Side-chain replacements in a minibinder against a fungal ubiquitin-like domain

The binder covers a patch of strands and neighbouring loops on a ubiquitin-like domain-containing protein from Hypocreomycetidae. Methionine, leucine and isoleucine side chains make part of this surface hydrophobic, and lysines and arginines lie around them. The binder is a helical protein of 83 residues that meets the patch with its first and third helices.

Target sequence: MQKAFSKPDKTVVPGQERSVSVHVKSLREPPIDLKLTSQPLATSILDLKSTVSEKTRIPVEKMRLLHRKKPVPDSKVLKDLLGGEEISIEFSVMVIGGAAAIKPAESKDESNVAAGGMATGGVATGAAALETQAFWDDLKGFLMQRLKDEKQAEELAKTWRIDWDEKR

Starting binder sequence: SDEDEDLDELKEFLLEYMSDVFDEAIEKGPEKKDILEKLYKKAIKKIKSKVKTIKESGEIEEGMEKLIKMAFDFEDQMDAVVS

Structure prediction before any mutation:
Amino acid sequence: MQKAFSKPDKTVVPGQERSVSVHVKSLREPPIDLKLTSQPLATSILDLKSTVSEKTRIPVEKMRLLHRKKPVPDSKVLKDLLGGEEISIEFSVMVIGGAAAIKPAESKDESNVAAGGMATGGVATGAAALETQAFWDDLKGFLMQRLKDEKQAEELAKTWRIDWDEKR
Amino acid sequence: SDEDEDLDELKEFLLEYMSDVFDEAIEKGPEKKDILEKLYKKAIKKIKSKVKTIKESGEIEEGMEKLIKMAFDFEDQMDAVVS
Repeated sequence: MQKAFSKPDKTVVPGQERSVSVHVKSLREPPIDLKLTSQPLATSILDLKSTVSEKTRIPVEKMRLLHRKKPVPDSKVLKDLLGGEEISIEFSVMVIGGAAAIKPAESKDESNVAAGGMATGGVATGAAALETQAFWDDLKGFLMQRLKDEKQAEELAKTWRIDWDEKR
Repeated sequence: SDEDEDLDELKEFLLEYMSDVFDEAIEKGPEKKDILEKLYKKAIKKIKSKVKTIKESGEIEEGMEKLIKMAFDFEDQMDAVVS
């Protein structure tokens, strides 16, 4: 049975760092069997954990990654773990709490509430939060990180705030 | 040797994993603290003893798989106490 590689990376351009296929497989519950294609050599273990977290709804802090049964720190990058000719790498994951670590889709507000809980001592909630500068600064920062395009993130946050202010 | 270092790295990693599992069990069932602590201390001793046995046998790869299973068995034991 072929491991769940959906597609090997077939494009290696001379003079460009090769990209690699990353297979992440759980050691037990919850079942995880993900293949992440076209990963740059500079991809960190934390980047991999974040990607798995998005796909599985398991918090990053509950994941512990191993490579060849050796723990790997979050700061390592794929380049540090690969041999010179390798185009694929496999990680195993241990999840603290097992299947109970998965956040239900209906509780997505709960994960944000935990972060907002640190800020709820007298801090506006619901629509009132949209009137604070802190909210819009955080949104811009989130967009910058997700879009990796500072100009577009700034334009979107600005546009959305103006629209909110007009419609309120 | 490199294999012994890999085994020691795995040991430390599993001890940290088990510490986190124990902390979550305490949060779930603080009234069960005394038995959770007894089981945790016992599990830690088992892991350390197993590492010594594995080094003496020389079967490092198979031993590392058994250590991982022991950490999972400990997690199941913690869950059983607090459920």

In the starting complex, binder F13, L14, Y17, I68 and F72 gather around target M94, while acidic binder residues pair with target R28, K62, R64, K69 and K70. All structures and binding outcomes here are predicted by computation, and none is measured. Each variant carries one or more replacements in the binder and is compared with the parent, the best design up to that point.

1. The L10->S, L14->V, E61->D variant shows unchanged predicted binding. In helix 1, L10 only grazes target L66, K69 and P71, and serine still brushes the last two. The shorter V14 loses its packing on target M94, and D61 in helix 3 loses the salt bridge to target K69. Both contacts appear dispensable, and the parent stays.

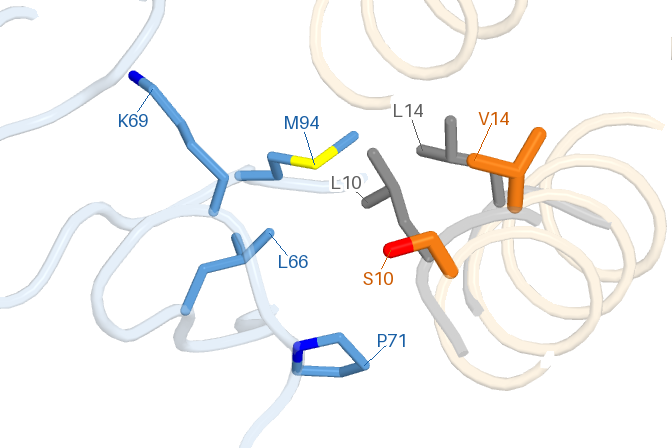
L10->S and L14->V near target L66, K69, P71 and M94, with old side chains in gray, new ones in orange and target residues in blue. Throughout, dashed lines are the polar contacts of just the one model drawn; some don't hold up in repeat predictions, and the text doesn't count them.

2. With E9->D, the modelled association with the target seems to hold. E9 in helix 1 rests against target P71, which aspartate, one methylene shorter, hardly reaches. Elsewhere, binder I68 gains packing on target K69 and binder E65 loses its salt bridge to that lysine. Close contact at position 9 seems to matter little, and the replacement is not kept.

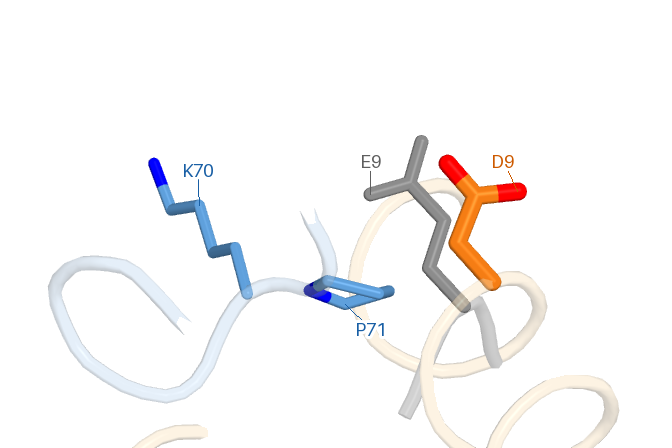
E9->D beside target K70 and P71.

3. E9->V, D20->W and F72->D together place the variant far below the parent in predicted binding. It has no reliable pose, so only the old contacts can guide us: E9 on target P71, D20 pairing with target R64 and touching I96, and F72 on target L27, R28 and M94. Tryptophan cannot form the salt bridge, and aspartate puts a charge where a ring meets partly hydrophobic surface. Either could be costly, but their effects cannot be separated.

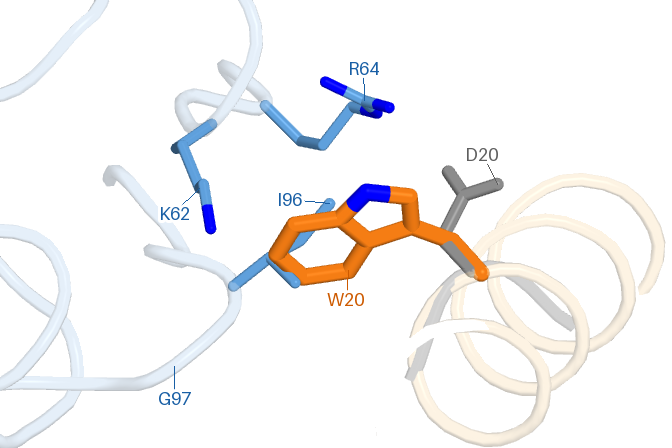
D20->W near target K62, R64, I96 and G97, with the variant overlaid on the parent's pose.

4. When introduced into this binder, Y17->V has essentially no effect on predicted binding. Y17 in helix 1 lies on target M94 and I96 and hydrogen-bonds to the backbone of target V95. Valine keeps the packing without the hydrogen bond, while binder I68 slips off target M94. A small hydrophobic side chain apparently suffices here, though it offers no gain and the parent stays.

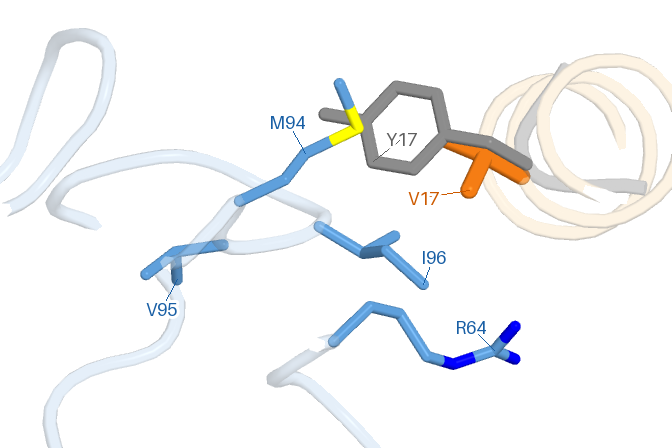
Y17->V with target R64, M94, V95 and I96.

5. The Y17->F variant shows about the same computed binding as the parent. Removing only the hydroxyl preserves packing on target M94 and I96 and again removes the bond to target V95. Binder I68 trades target M94 for K69. Taken with the valine result, this suggests that position 17 contributes mainly through nonpolar contact. Tyrosine is retained.

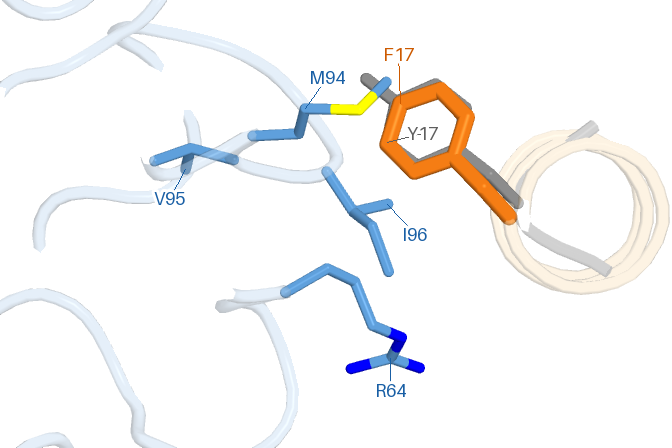
Y17->F with target R64, M94, V95 and I96.

6. With D79->E, the predicted association appears to stay as it is. Neither acid makes a lasting contact with the target from this position late in helix 3. The charge is conserved and the extra length finds no partner, so the replacement is left behind.

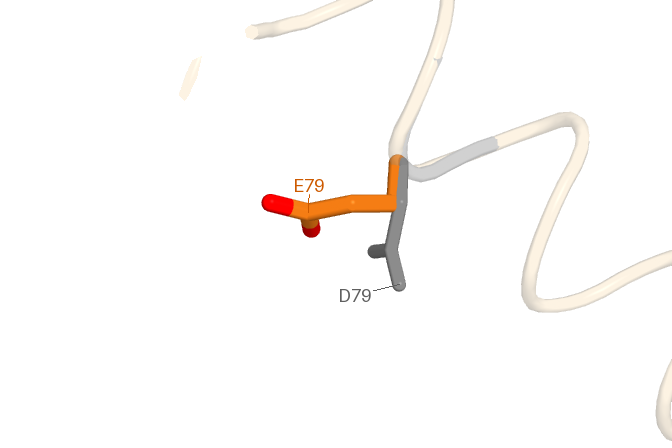
D79->E, with the parent overlaid on the variant's pose and no target residue near enough to show.

7. The combination of D6->E, F13->M and F72->D falls far below the parent in predicted binding. No trustworthy pose emerges. In the parent, D6 pairs with target K70, and F13 nestles among target R64, L66, P71 and M94, a site that flexible methionine may fill less well than a flat ring. F72->D is shared with variant 3, which makes it a suspect, but it is never tested alone.

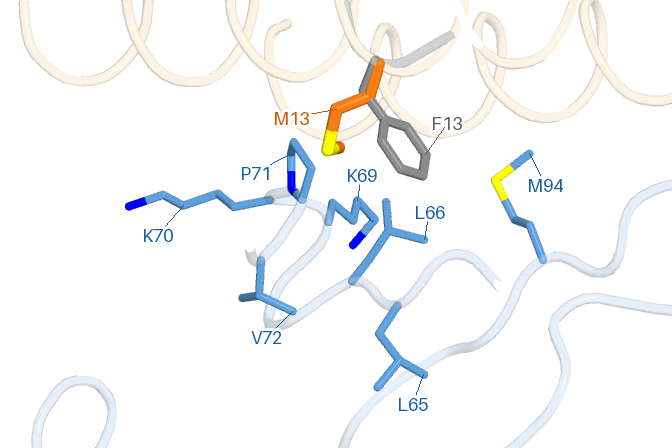
F13->M among target L65, L66, K69, K70, P71, V72 and M94, with the variant overlaid on the parent's pose.

8. Introducing M64->F leaves computed binding about where it is. M64 in helix 3 lies against target K69, and phenylalanine does the same. The hydrocarbon stem of a lysine can support either side chain, and the ring finds no further partner. The parent stays.

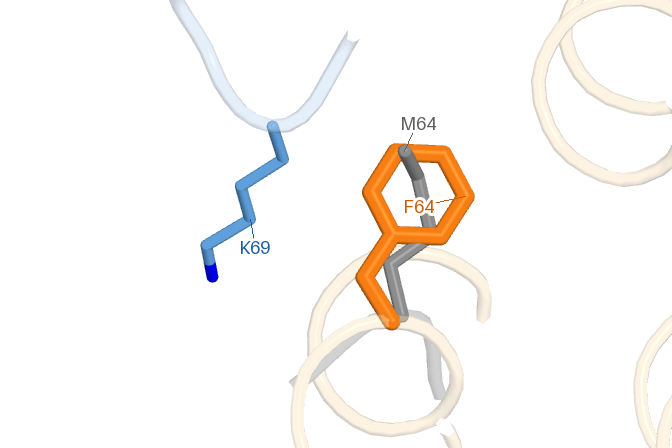
M64->F beside target K69.

9. The M64->E variant also shows unchanged binding in the prediction. Glutamate packs on target K69 without forming a salt bridge, and binder E61 loses its own bridge to that lysine. Position 64 thus accepts methionine, a ring or an acid, as an exposed edge of an interface often does. Methionine is retained.

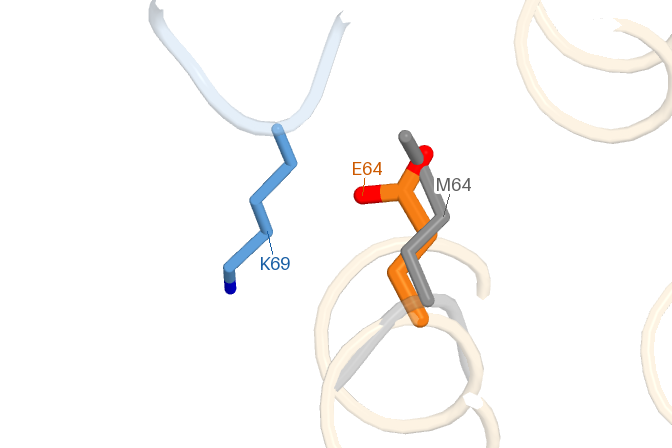
M64->E beside target K69.

10. With V21->E, the computed association seems to hold. V21 in helix 1 only skims target I96, whereas glutamate hydrogen-bonds to the backbone of target G97. However, binder E75 loses its own bond to that backbone, and binder I68 leaves target M94. The new bond may merely substitute for the old one, and the replacement is not adopted.

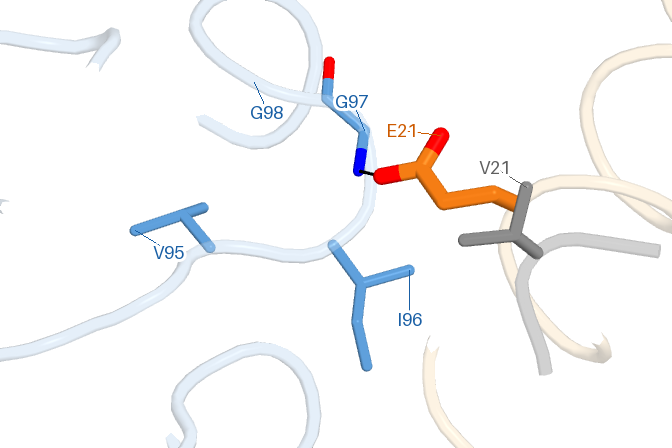
V21->E near target V95, I96, G97 and G98.

11. Together, F13->W, E65->D and D76->F put the variant below the parent in predicted binding. W13 keeps the packing on target R64, L66, P71 and M94, and D65 keeps the salt bridge to target K69. The clearest change is in helix 3, where D76 pairs with target R28 and phenylalanine makes only glancing contact. That lost charge pair is a plausible cause, although a poorer fit of the bulky tryptophan cannot be excluded.

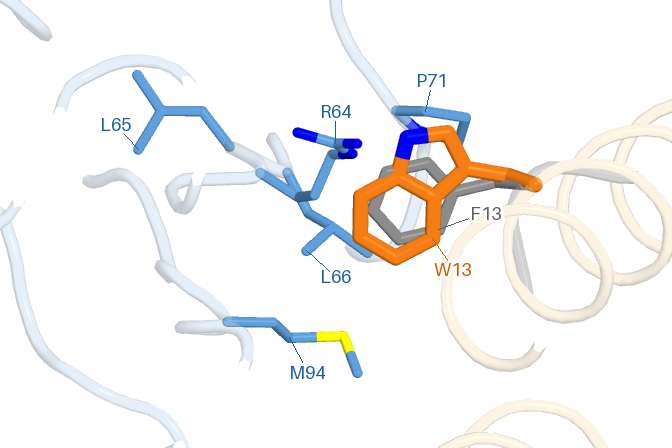
F13->W among target R64, L65, L66, P71 and M94.

12. When introduced together, D6->L, L10->I and Y17->H severely impair predicted binding. The variant cannot be placed on the target with confidence. Leucine cannot reproduce the salt bridge from D6 to target K70, and histidine brings a more polar ring to target M94 and I96. Isoleucine, branched close to the backbone, alters a position that has little target contact. Any of these may contribute, and none is kept.

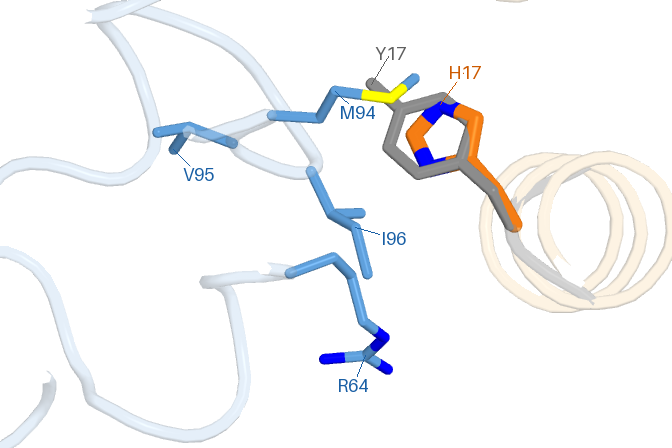
Y17->H near target R64, M94, V95 and I96, with the variant overlaid on the parent's pose.

13. The F72->N variant shows far better predicted binding. F72 in helix 3 spans target L27, R28 and M94, while the smaller asparagine touches only R28. Around it, binder E75 gains packing on target R28, Y17 on target R64 and I68 on target K69, though binder E65 loses its salt bridge to K69. One reading is that removing the ring lets both helices settle more favorably. Small size may not be enough, since both variants with aspartate here fare badly, albeit alongside other replacements. This variant becomes the parent.

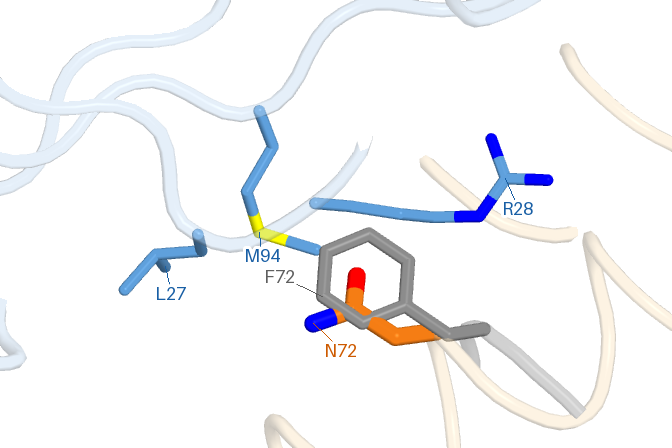
F72->N with target L27, R28 and M94.

14. With E24->F, E75->D and S83->Q, the modelled association seems to improve. E24 in helix 1 pairs with target K62 and touches I96. Phenylalanine gives up the salt bridge but spreads across target K62, I96, G97 and A100, and binder V21 now packs on I96 too, while binder Y17 leaves target R64. D75 keeps its packing and salt bridge with target R28 but loses the bond to the backbone of target G97. Position 83 has no stable target contact before or after. The wider nonpolar cover from F24 is a likely explanation, though it is not isolated. All three replacements pass into the new parent.

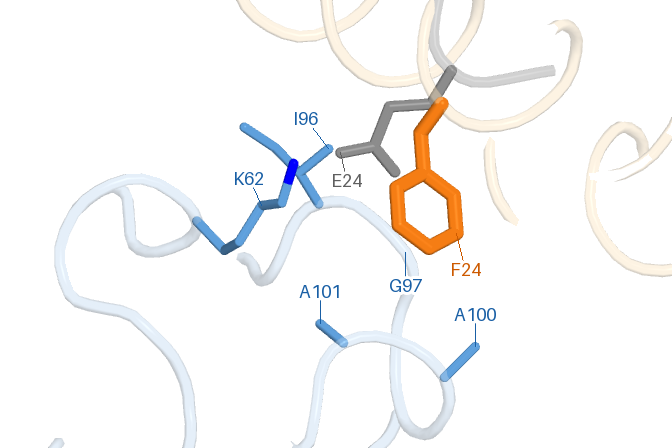
E24->F with target K62, I96, G97, A100 and A101.

15. The set F24->L, A71->D and D79->N lands far below the parent in predicted binding. No dependable pose is found. Leucine offers less surface than F24 to the patch around target I96, and aspartate adds a charge where A71 lightly touches hydrophobic target M94. In this parent, D79 forms a salt bridge with target R28, although it also lies near the like charge of target E29, and asparagine would remove both interactions. The loss cannot be assigned to any one replacement.

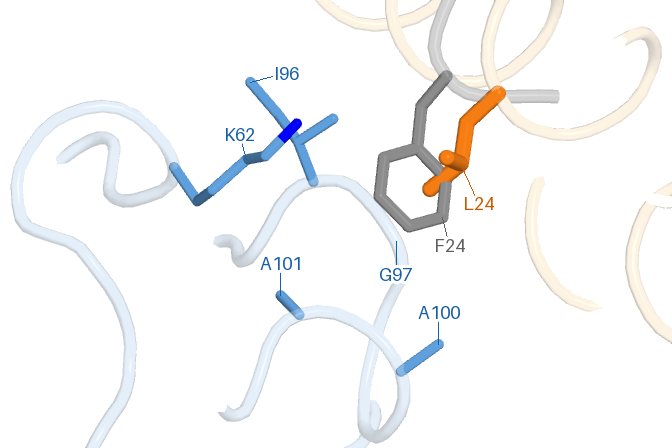
F24->L with target K62, I96, G97, A100 and A101.

16. When introduced into this binder, V82->A impairs predicted binding. Neither side chain, at the end of helix 3, makes sustained contact with the target, and the only change at the interface is a new hydrogen bond from binder D75 to the backbone of target G97. The contacts do not explain the decline, and valine stays.

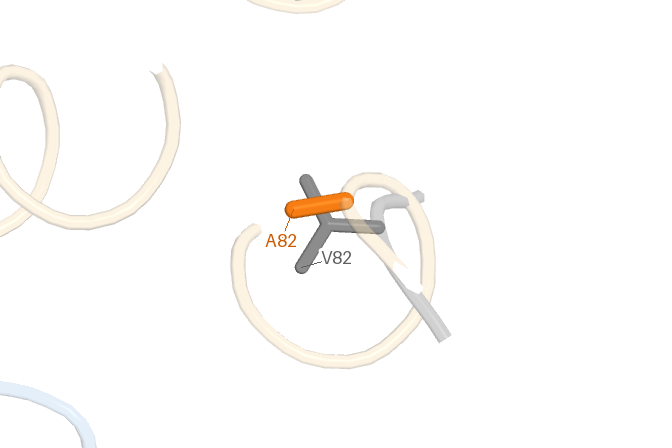
V82->A, with no target residue near enough to show.

17. The D4->E, K66->E, D73->A variant shows unchanged predicted binding. Binder position 4 in helix 1 and positions 66 and 73 in helix 3 have no persistent target contact with either side chain. Even a charge reversal is tolerated in this combination, probably because it lies outside the interface. The parent stays.

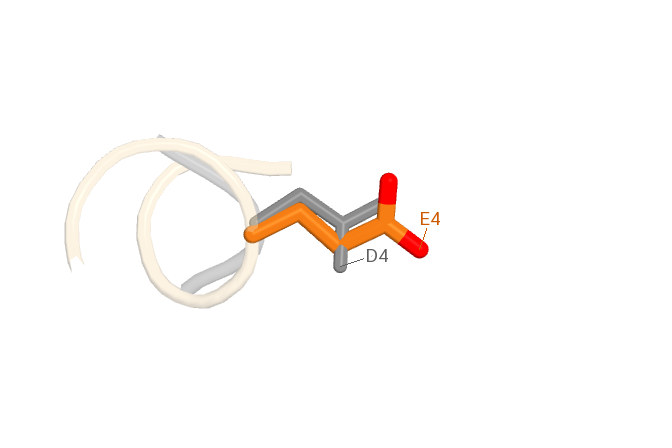
D4->E, with no target residue near enough to show.

18. With D6->E, F13->Y and Y17->F, the computed association seems to deteriorate sharply. E6 preserves the salt bridge to target K70. Y13 still packs on target R64, L66 and P71 and adds a hydrogen bond to the backbone of target L65, while F17 adds target R64 and V95 to its contacts with M94 and I96. Binder L10 takes over from E9 on target P71, and binder D75 bonds to the backbone of target G97. These contacts do not account for the loss. Y17->F alone is neutral in an earlier parent, so suspicion falls on the other two replacements, perhaps on the cost of burying a hydroxyl at position 13.

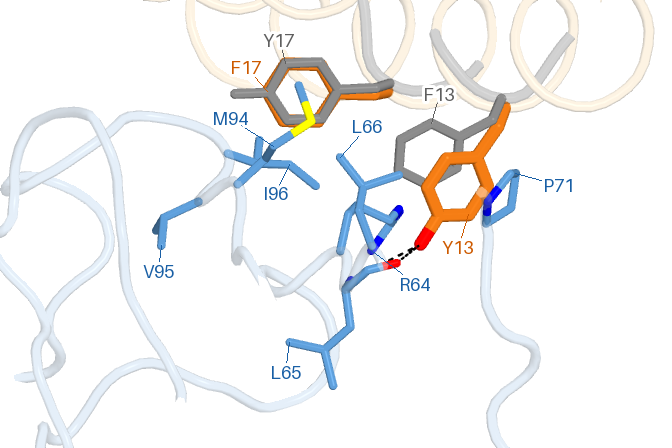
F13->Y and Y17->F among target R64, L65, L66, P71, M94, V95 and I96.

The best design overall is variant 14, which carries E24->F, F72->N, E75->D and S83->Q. Its interface is modelled with confidence, and its predicted binding is far better than that of the starting binder.

Final binder sequence: SDEDEDLDELKEFLLEYMSDVFDFAIEKGPEKKDILEKLYKKAIKKIKSKVKTIKESGEIEEGMEKLIKMANDFDDQMDAVVQ

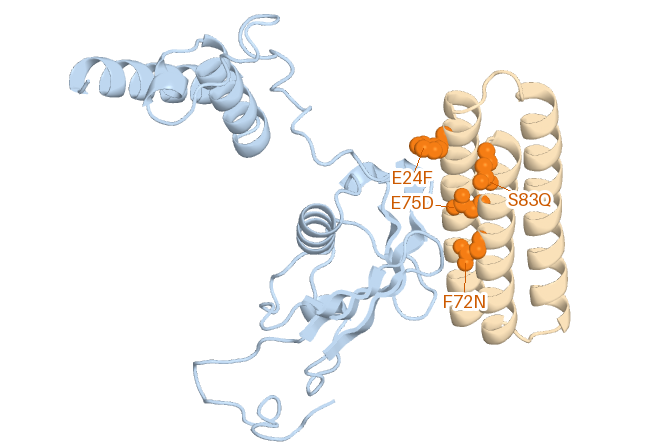
The final complex, with the target in pale blue, the binder in pale orange and side chains that differ from the start as orange spheres.

Against this target, the predictions favor nonpolar cover from helix 1, with acids facing the surrounding basic residues. Binder F13 sits among target R64, L66 and P71, and every variant that replaces it fares worse, though always with other changes. Position 17 covers target M94 and I96, where tyrosine, phenylalanine and valine all serve in the starting design. The favored design also places phenylalanine at position 24, over target K62, I96, G97 and A100, and keeps D6 and D20 paired with target K70 and R64.

On helix 3, the clearest preference is for small, neutral asparagine over phenylalanine at position 72, with acids at 75, 76 and 79 around target R28. Binder positions 9 and 64 and the salt bridges to target K69 appear more forgiving. The predictions argue against trimming V82 to alanine. Less firmly, because the evidence comes from combined replacements, they discourage aspartate at 71 or 72, histidine at 17, changes to F13 or D6, shrinking F24, and removing the acids that face target R28 and R64.